# Designing a minibinder against a cotton terpene synthase domain-containing protein

How can a helical binder grip a surface that mixes charged side chains, nonpolar patches and an exposed loop? Polar groups that give up water need new partners, while nonpolar groups need a close fit. That is the problem posed by this site on a terpene synthase N-terminal domain-containing protein from Gossypium, whose sequence here may cover just one domain.

Target sequence: MPVFSSRAMFRNYDKHRKQKSDPKGKLSDVFRSYADSNGELNKEKLKDAFLHLDAAMPYRQAEEALRVVGKSYYINIKDETDLNTLVDYAYNKGYGYSI

Starting binder, 94 residues: DSKELIDLIIQFERNVEKQFKQFFDDLKELAEEKKKVKKLKKKAKKEKTKKAKKKLKEKIKSFKSDKKSFKKQFRKMFKDFEKQFEKILKIMDQ

Folding the sequences together gives this model.
Amino acid sequence: MPVFSSRAMFRNYDKHRKQKSDPKGKLSDVFRSYADSNGELNKEKLKDAFLHLDAAMPYRQAEEALRVVGKSYYINIKDETDLNTLVDYAYNKGYGYSI
Amino acid sequence: DSKELIDLIIQFERNVEKQFKQFFDDLKELAEEKKKVKKLKKKAKKEKTKKAKKKLKEKIKSFKSDKKSFKKQFRKMFKDFEKQFEKILKIMDQ
């Protein structure tokens, strides 16, 4: 059961049973698409990504994501370890099957 | 058939329970974010620097944005409940 907002889970209830599974790959693509030209996801970019993922509190989610990855200002998607930590965090929060 | 209808009602009940639990968890988190704004107001009054004032201004903006998003998602939740209930009533009329 996902730990994140139930609203995304509720809206995708029937779709969830039918969906093809590569949620971490899809999450990685979402975060990459919001990174700037230097590959950086600052708080504002992370907020936009989580808003796209239907987070109830995208700024709070962005702040938590930075804390979990161990960064104060941005996550660089070119650092594969940091990107994977971000993706794992979002996946364990229940994002990924809504996209 | 009546077995399929009862299954849909049970599924709706379980979904409503999960959604309200998450809603109250989110509401508690929003209250915690308000506490962070209050703490930052105290720091900004004490430090009286442009940096502290900017940080406070950004936190207030973020909080207001998240509160607005939370209200929108809450409203969506009730719309989805209404849709599921209407679906059940439609099947019941068949």

All structures are computed, and every change in binding reflects a model's assessment of the interface rather than a measurement. Each variant is built on and compared with the template, the best design so far. Residues are the binder's unless marked as the target's.

## 1. F81W

F81, in helix 2, has no lasting contact with the target. Enlarging it to tryptophan is predicted to be harmless. W81 finds no steady partner either, and the template stays.

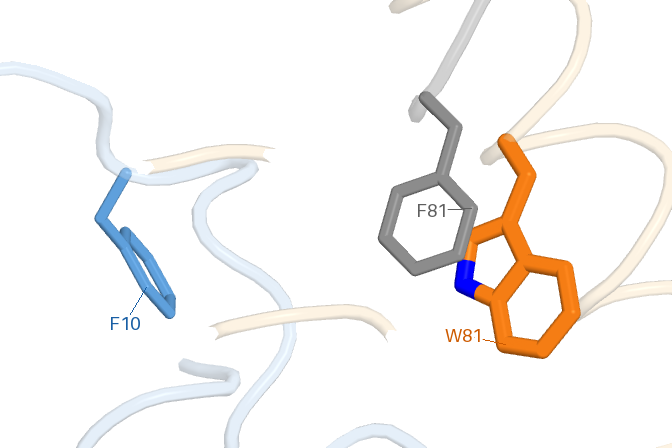
F81W near target F10, with the old side chain gray, the new one orange and target residues blue. Dashes in these pictures mark polar contacts in a single prediction; the text counts only contacts that most of the models share.

## 2. N15A

N15, in helix 1, grazes target F10. Alanine is predicted to leave binding about the same. The pose shifts, with A15 and F12 packing on target F10 and K18 and Q19 on target M9. These contacts bring no clear gain, so the swap is dropped.

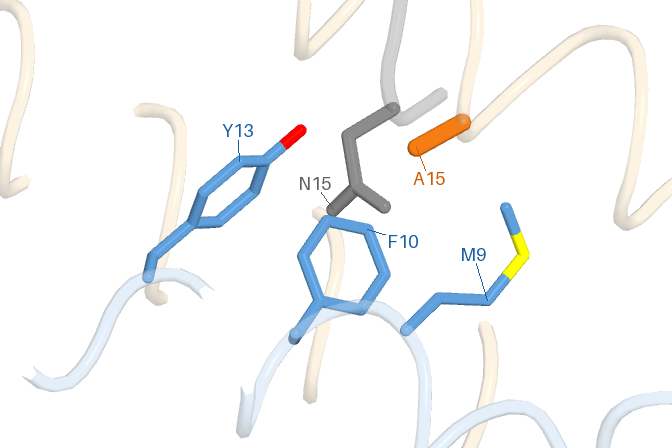
N15A with target M9, F10 and Y13.

## 3. S65K, D66F

In helix 2, S65 rests on target Y59. D66 packs on target M57 and Y59 and hydrogen-bonds to the backbone of target Y59 and R60. The pair of swaps is predicted to diminish binding sharply, and the model cannot place the binder reliably. Phenylalanine cannot accept those hydrogen bonds, a plausible cause, though K65 may contribute.

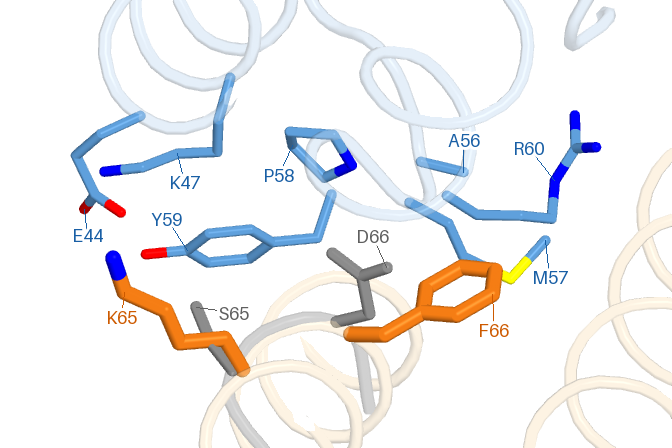
S65K and D66F laid onto the template's pose, with target M57, P58, Y59 and R60.

## 4. Q11M, Q22F, E29D, S65P

In helix 1, Q11 brushes target Y13, Q22 packs on target S6, and E29 forms a salt bridge with target R60. S65 lies against target Y59. This variant is predicted to be very harmful, and its docking is uncertain. Proline may distort helix 2 and the shorter aspartate may miss target R60, but neither effect is isolated.

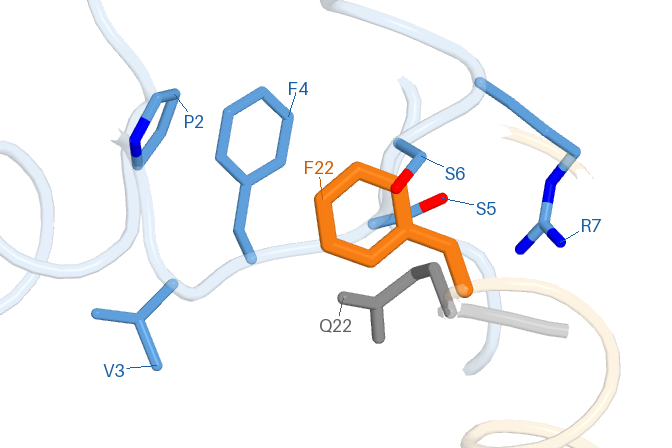
Q22F laid onto the template's pose, with target P2 through R7.

## 5. K18R, Q19N, D66Y, F70H

K18 has no regular partner, Q19 packs on target F10, and D66 holds the backbone of target Y59 and R60. The backbone of F70 hydrogen-bonds to that of target A56. Together the swaps are predicted to diminish binding greatly, leaving no dependable pose. Replacing the small carboxylate at 66 with a ring is again a suspect.

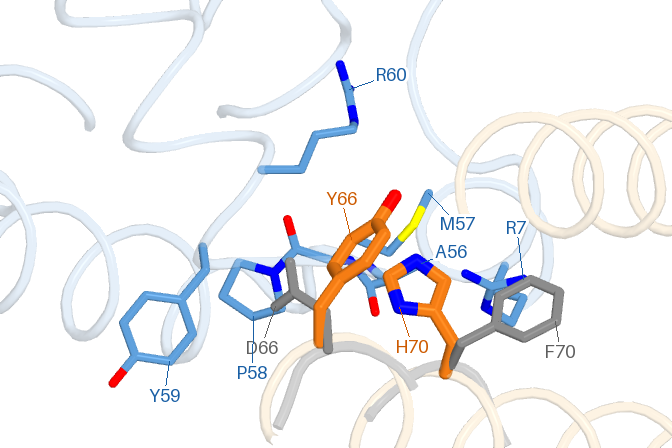
D66Y and F70H laid onto the template's pose, with target A56 through R60.

## 6. Q73H, K76R

In helix 2, Q73 packs on target A56 and K76 only skims target D54. The variant is predicted to boost binding and becomes the template. In a shifted pose, H73 hydrogen-bonds to target D54 and the backbone of target D54 and A55, packing along that loop. R76 forms a salt bridge with target D54. Better pairing of the loop's polar groups probably outweighs the new approach of K36 to the like-charged target R60, although the two swaps cannot be credited separately.

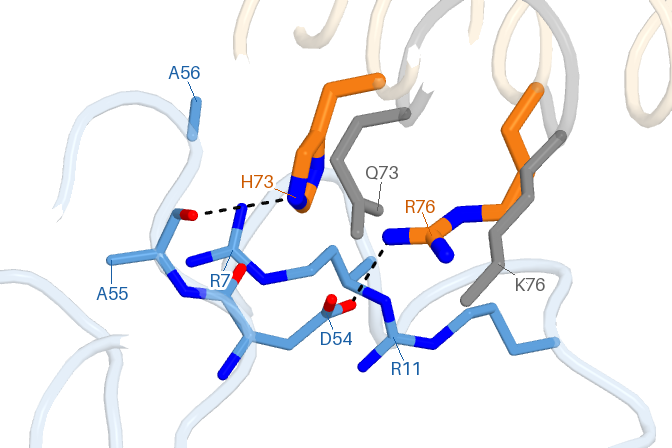
Q73H and K76R with target D54, A55 and A56.

## 7. N15R, K18L, Q19A, H73N

N15 packs on target M9, K18 has no steady contact, Q19 grazes target S6, and H73 bonds to the target loop. The swaps are predicted to be harmless overall. N73 touches the loop only lightly, and R76 loses its salt bridge. Meanwhile R15 bonds to the backbone of target F10, and R15 and L18 pack on target Y13. Gains on helix 1 may offset the losses, and the template stays.

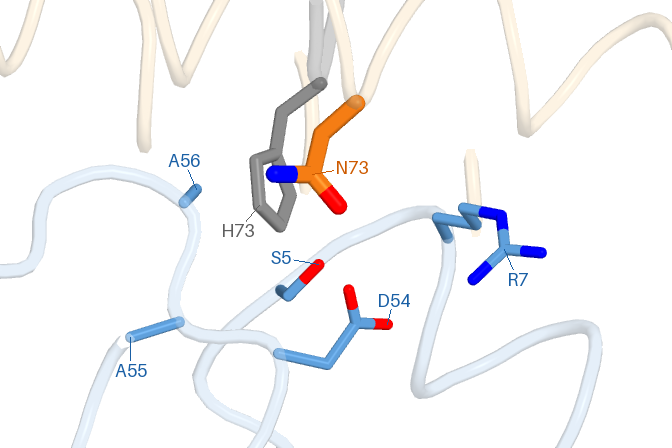
H73N with target S5, R7, D54, A55 and A56.

## 8. D26E

D26, in helix 1, packs on target M57. Lengthening it is predicted to be neutral. E26 makes the same contact, suggesting that either length fits, and D26 is retained.

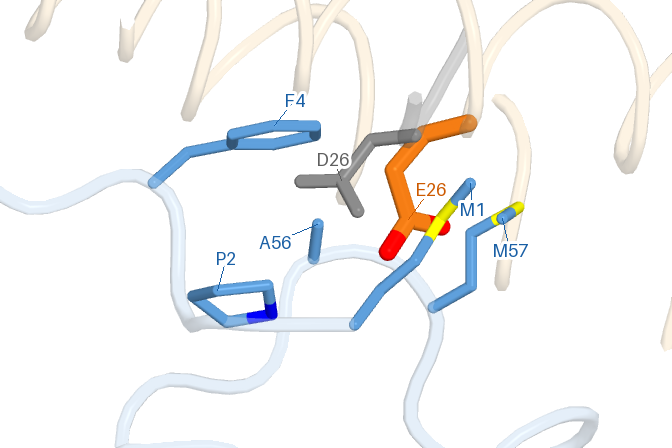
D26E with target F4, A56 and M57.

## 9. E29A, D66E

In this template E29 lightly touches target M57 and R60, while D66 bonds to the backbone of target Y59 and R60. The variant is predicted to be very harmful. E66 keeps those bonds and A29 packs on target R60, but the pose shifts and E33 loses its salt bridge to that arginine. The longer side chain at 66 may displace the binder, though removing the charge at 29 could also matter.

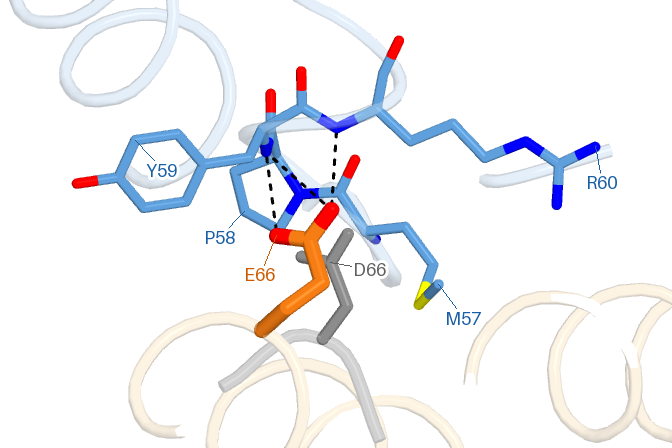
D66E with target M57, P58, Y59 and R60.

## 10. L30I, K59R, D66S, R76I

L30 packs on target M57, and D66 grips the neighboring backbone. K59 and R76 form salt bridges with target E63 and D54, respectively. These swaps are predicted to diminish binding severely, and no reliable arrangement emerges. Serine may be too short to replace D66, and isoleucine cannot pair with target D54, so several causes are possible.

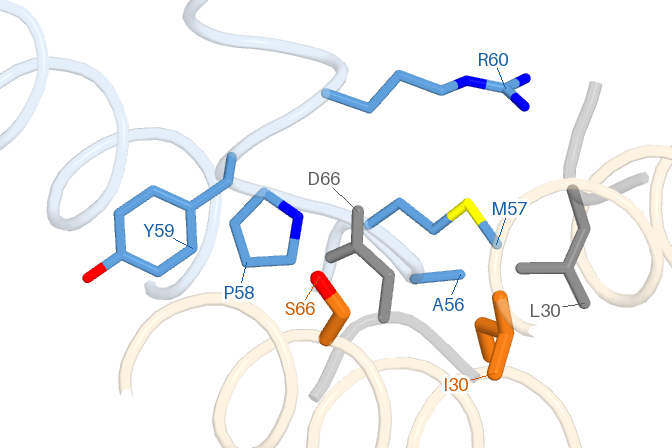
D66S and L30I with target A56 through R60.

## 11. S69N

S69, in helix 2, hydrogen-bonds to the backbone of target A56. Asparagine is predicted to be helpful, and this variant becomes the template. The pose adjusts, with N69 bonding to the backbone of both target A55 and A56 and packing on target P58. Its longer amide side chain probably reaches backbone groups that serine cannot.

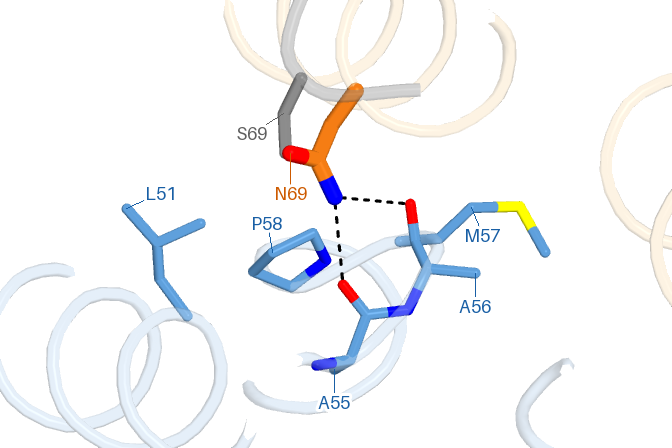
S69N with target L51, A55, A56 and P58.

## 12. N15H, D66T

N15 brushes target M9, and D66 still holds the backbone of target Y59 and R60. The variant is predicted to be highly harmful, with no trustworthy pose. Other swaps at 15 have been tolerated, so suspicion falls on threonine, which lacks the charge and shape of aspartate.

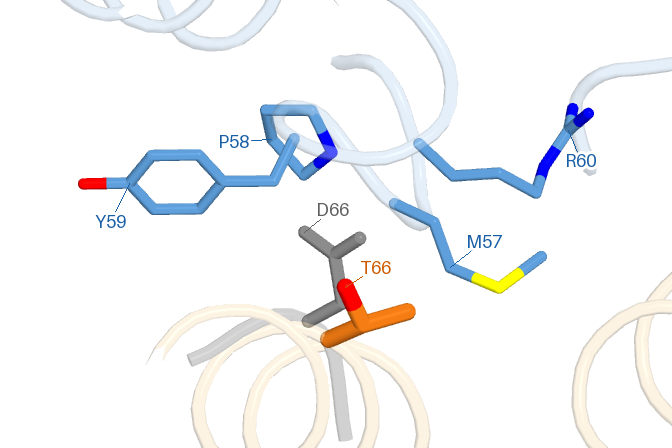
D66T laid onto the template's pose, with target M57 through R60.

## 13. K59R, D80E

In helix 2, K59 pairs with target E63 and D80 grazes target S6. The swaps are predicted to diminish binding. R59 keeps the salt bridge but comes close to target K43, while E80 just reaches target M9. Repulsion between the positive side chains may explain the decline.

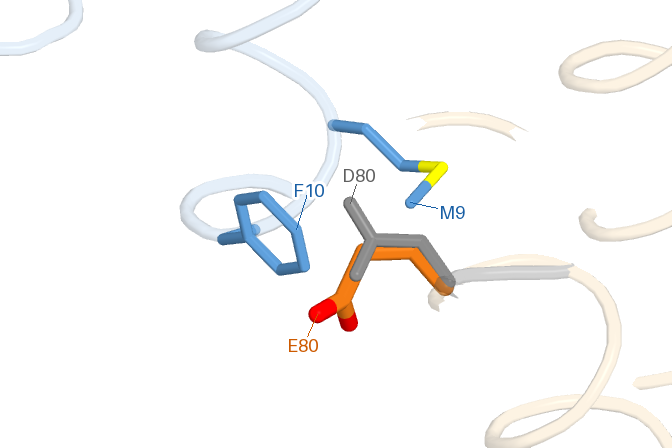
D80E with target M9 and F10, the old binder laid onto the new pose.

## 14. L30S, F70Y, R76A, K83E

L30 packs on target M57, F70 shares a backbone hydrogen bond with target A56, R76 pairs with target D54, and K83 has no steady partner. This combination is predicted to be harmful. In the altered pose, Y70 keeps the backbone bond and packs on target M57, E83 grazes target R7, and E32 pairs with target R60. These contacts apparently fail to make up for the lost salt bridge at 76 and the scant packing of S30.

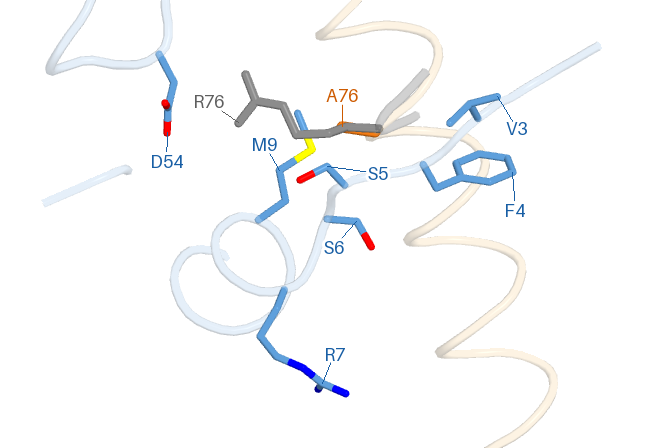
R76A with target V3 through R7, M9 and D54.

## 15. L30W, K59H, H73Y, Q84Y

L30 sits on target M57, K59 pairs with target E63, H73 bonds to the target loop, and Q84 skims target M9. The variant is predicted to diminish binding. The binder moves: W30 and H59 hardly touch their partners, and D26 leaves target M57. Y73 packs on target S6 and A56 without histidine's hydrogen bonds, and Y84 packs on target F10. The new aromatic packing seems a poor trade for what is lost.

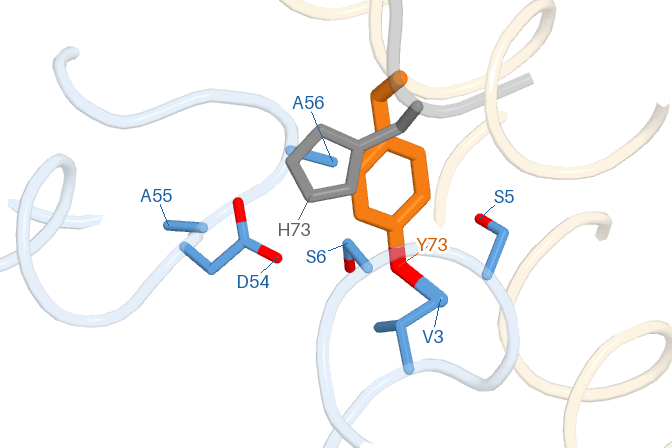
H73Y with target S6, D54, A55 and A56.

## 16. N15A

On the present template, N15 makes glancing contact with target M9. Alanine is predicted to be harmless here too. A15 again packs on target F10 with no clear benefit, and the swap is not kept.

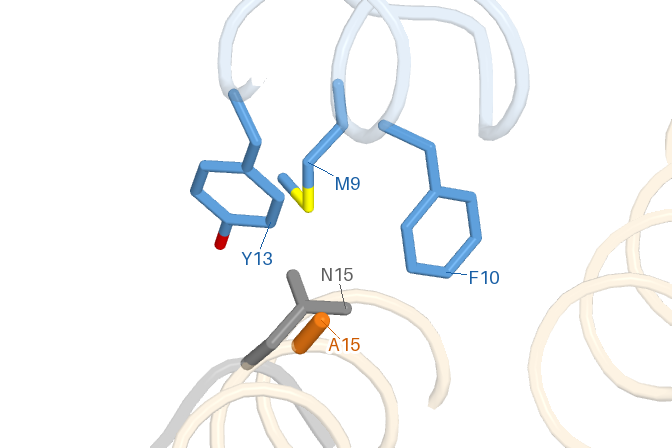
N15A with target M9, F10 and Y13.

## 17. Q19F, S62D, D80E, Q84M

Q19 packs on target F4 and S62 on target Y59, while D80 and Q84 brush target S6 and M9, respectively. The swaps are predicted to boost binding, and all four enter the template. D62 stays on target Y59 and forms a salt bridge with target K43, despite lying near the acidic target E44 and E63. As the pose shifts, E58 also pairs with target K43, K61 pairs with target E44, and F74 packs on target A56. F19, E80 and M84 have no steady contacts, so the charge network around D62 is the likeliest explanation, though S62D is not tested alone.

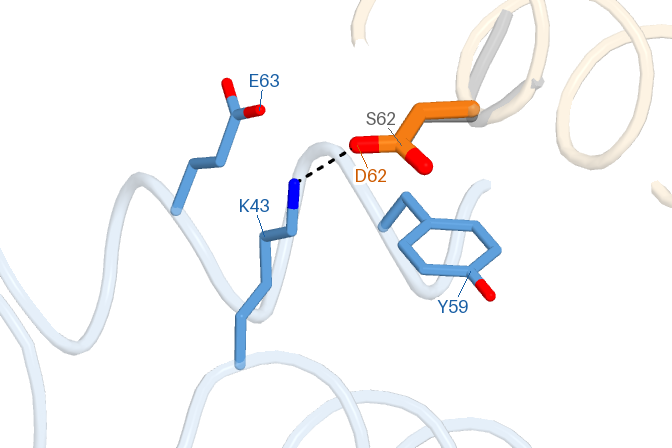
S62D with target K43, Y59 and E63.

## 18. K79R

K79, in helix 2, has no lasting partner on the target. Arginine is predicted to make little difference. R79 finds none either, while H73 trades its bond to the backbone of target D54 for one to that of target F4, where M77 now packs. The template stays.

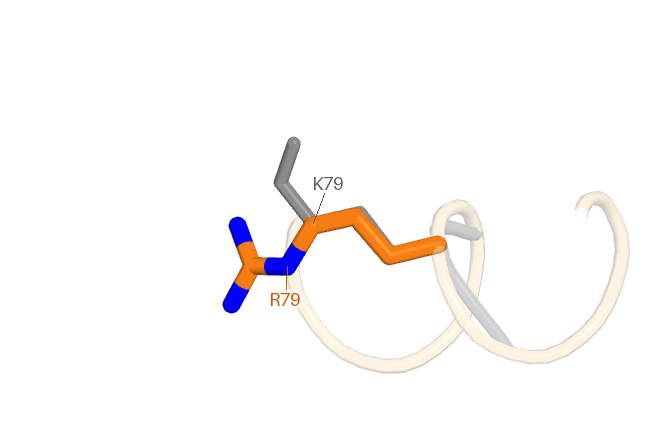
K79R with the old binder laid onto the new pose and no target residue close enough to draw.

## What this target wants from a binder

The best design is variant 17, carrying Q19F, S62D, S69N, Q73H, K76R, D80E and Q84M. Its interface is modelled with confidence, and it is predicted to bind far better than the start.

Final sequence: DSKELIDLIIQFERNVEKFFKQFFDDLKELAEEKKKVKKLKKKAKKEKTKKAKKKLKEKIKDFKSDKKNFKKHFRRMFKEFEKMFEKILKIMDQ

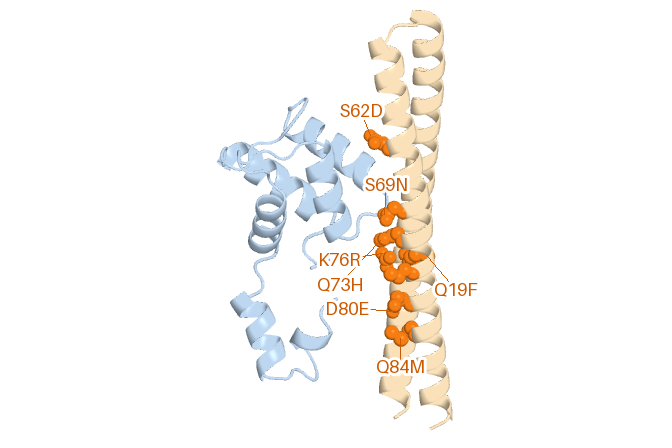
The final complex, with the target pale blue, the binder pale orange and side chains that differ from the start as orange spheres.

The predictions favor a helix that supplies hydrogen-bond partners along the target backbone from D54 to R60. Aspartate suits position 66: every variant replacing it fares far worse, though each carries other swaps too. Asparagine at 69 is the only gain shown by a single swap. Histidine at 73 and arginine at 76 are favored as a pair beside target D54.

Around this core, the predictions favor nonpolar cover for target A56 and M57 from L30, F70 and F74, along with matched charges. E58 and D62 meet target K43, K61 meets target E44, K59 meets target E63, and E29 meets target R60.

Above all, the predictions argue against replacing D66, even with glutamate. Less firmly, they disfavor proline at 65, arginine at 59 near target K43, and giving up the packing of L30. Extra contacts around target M9 and F10 bring no clear predicted gain.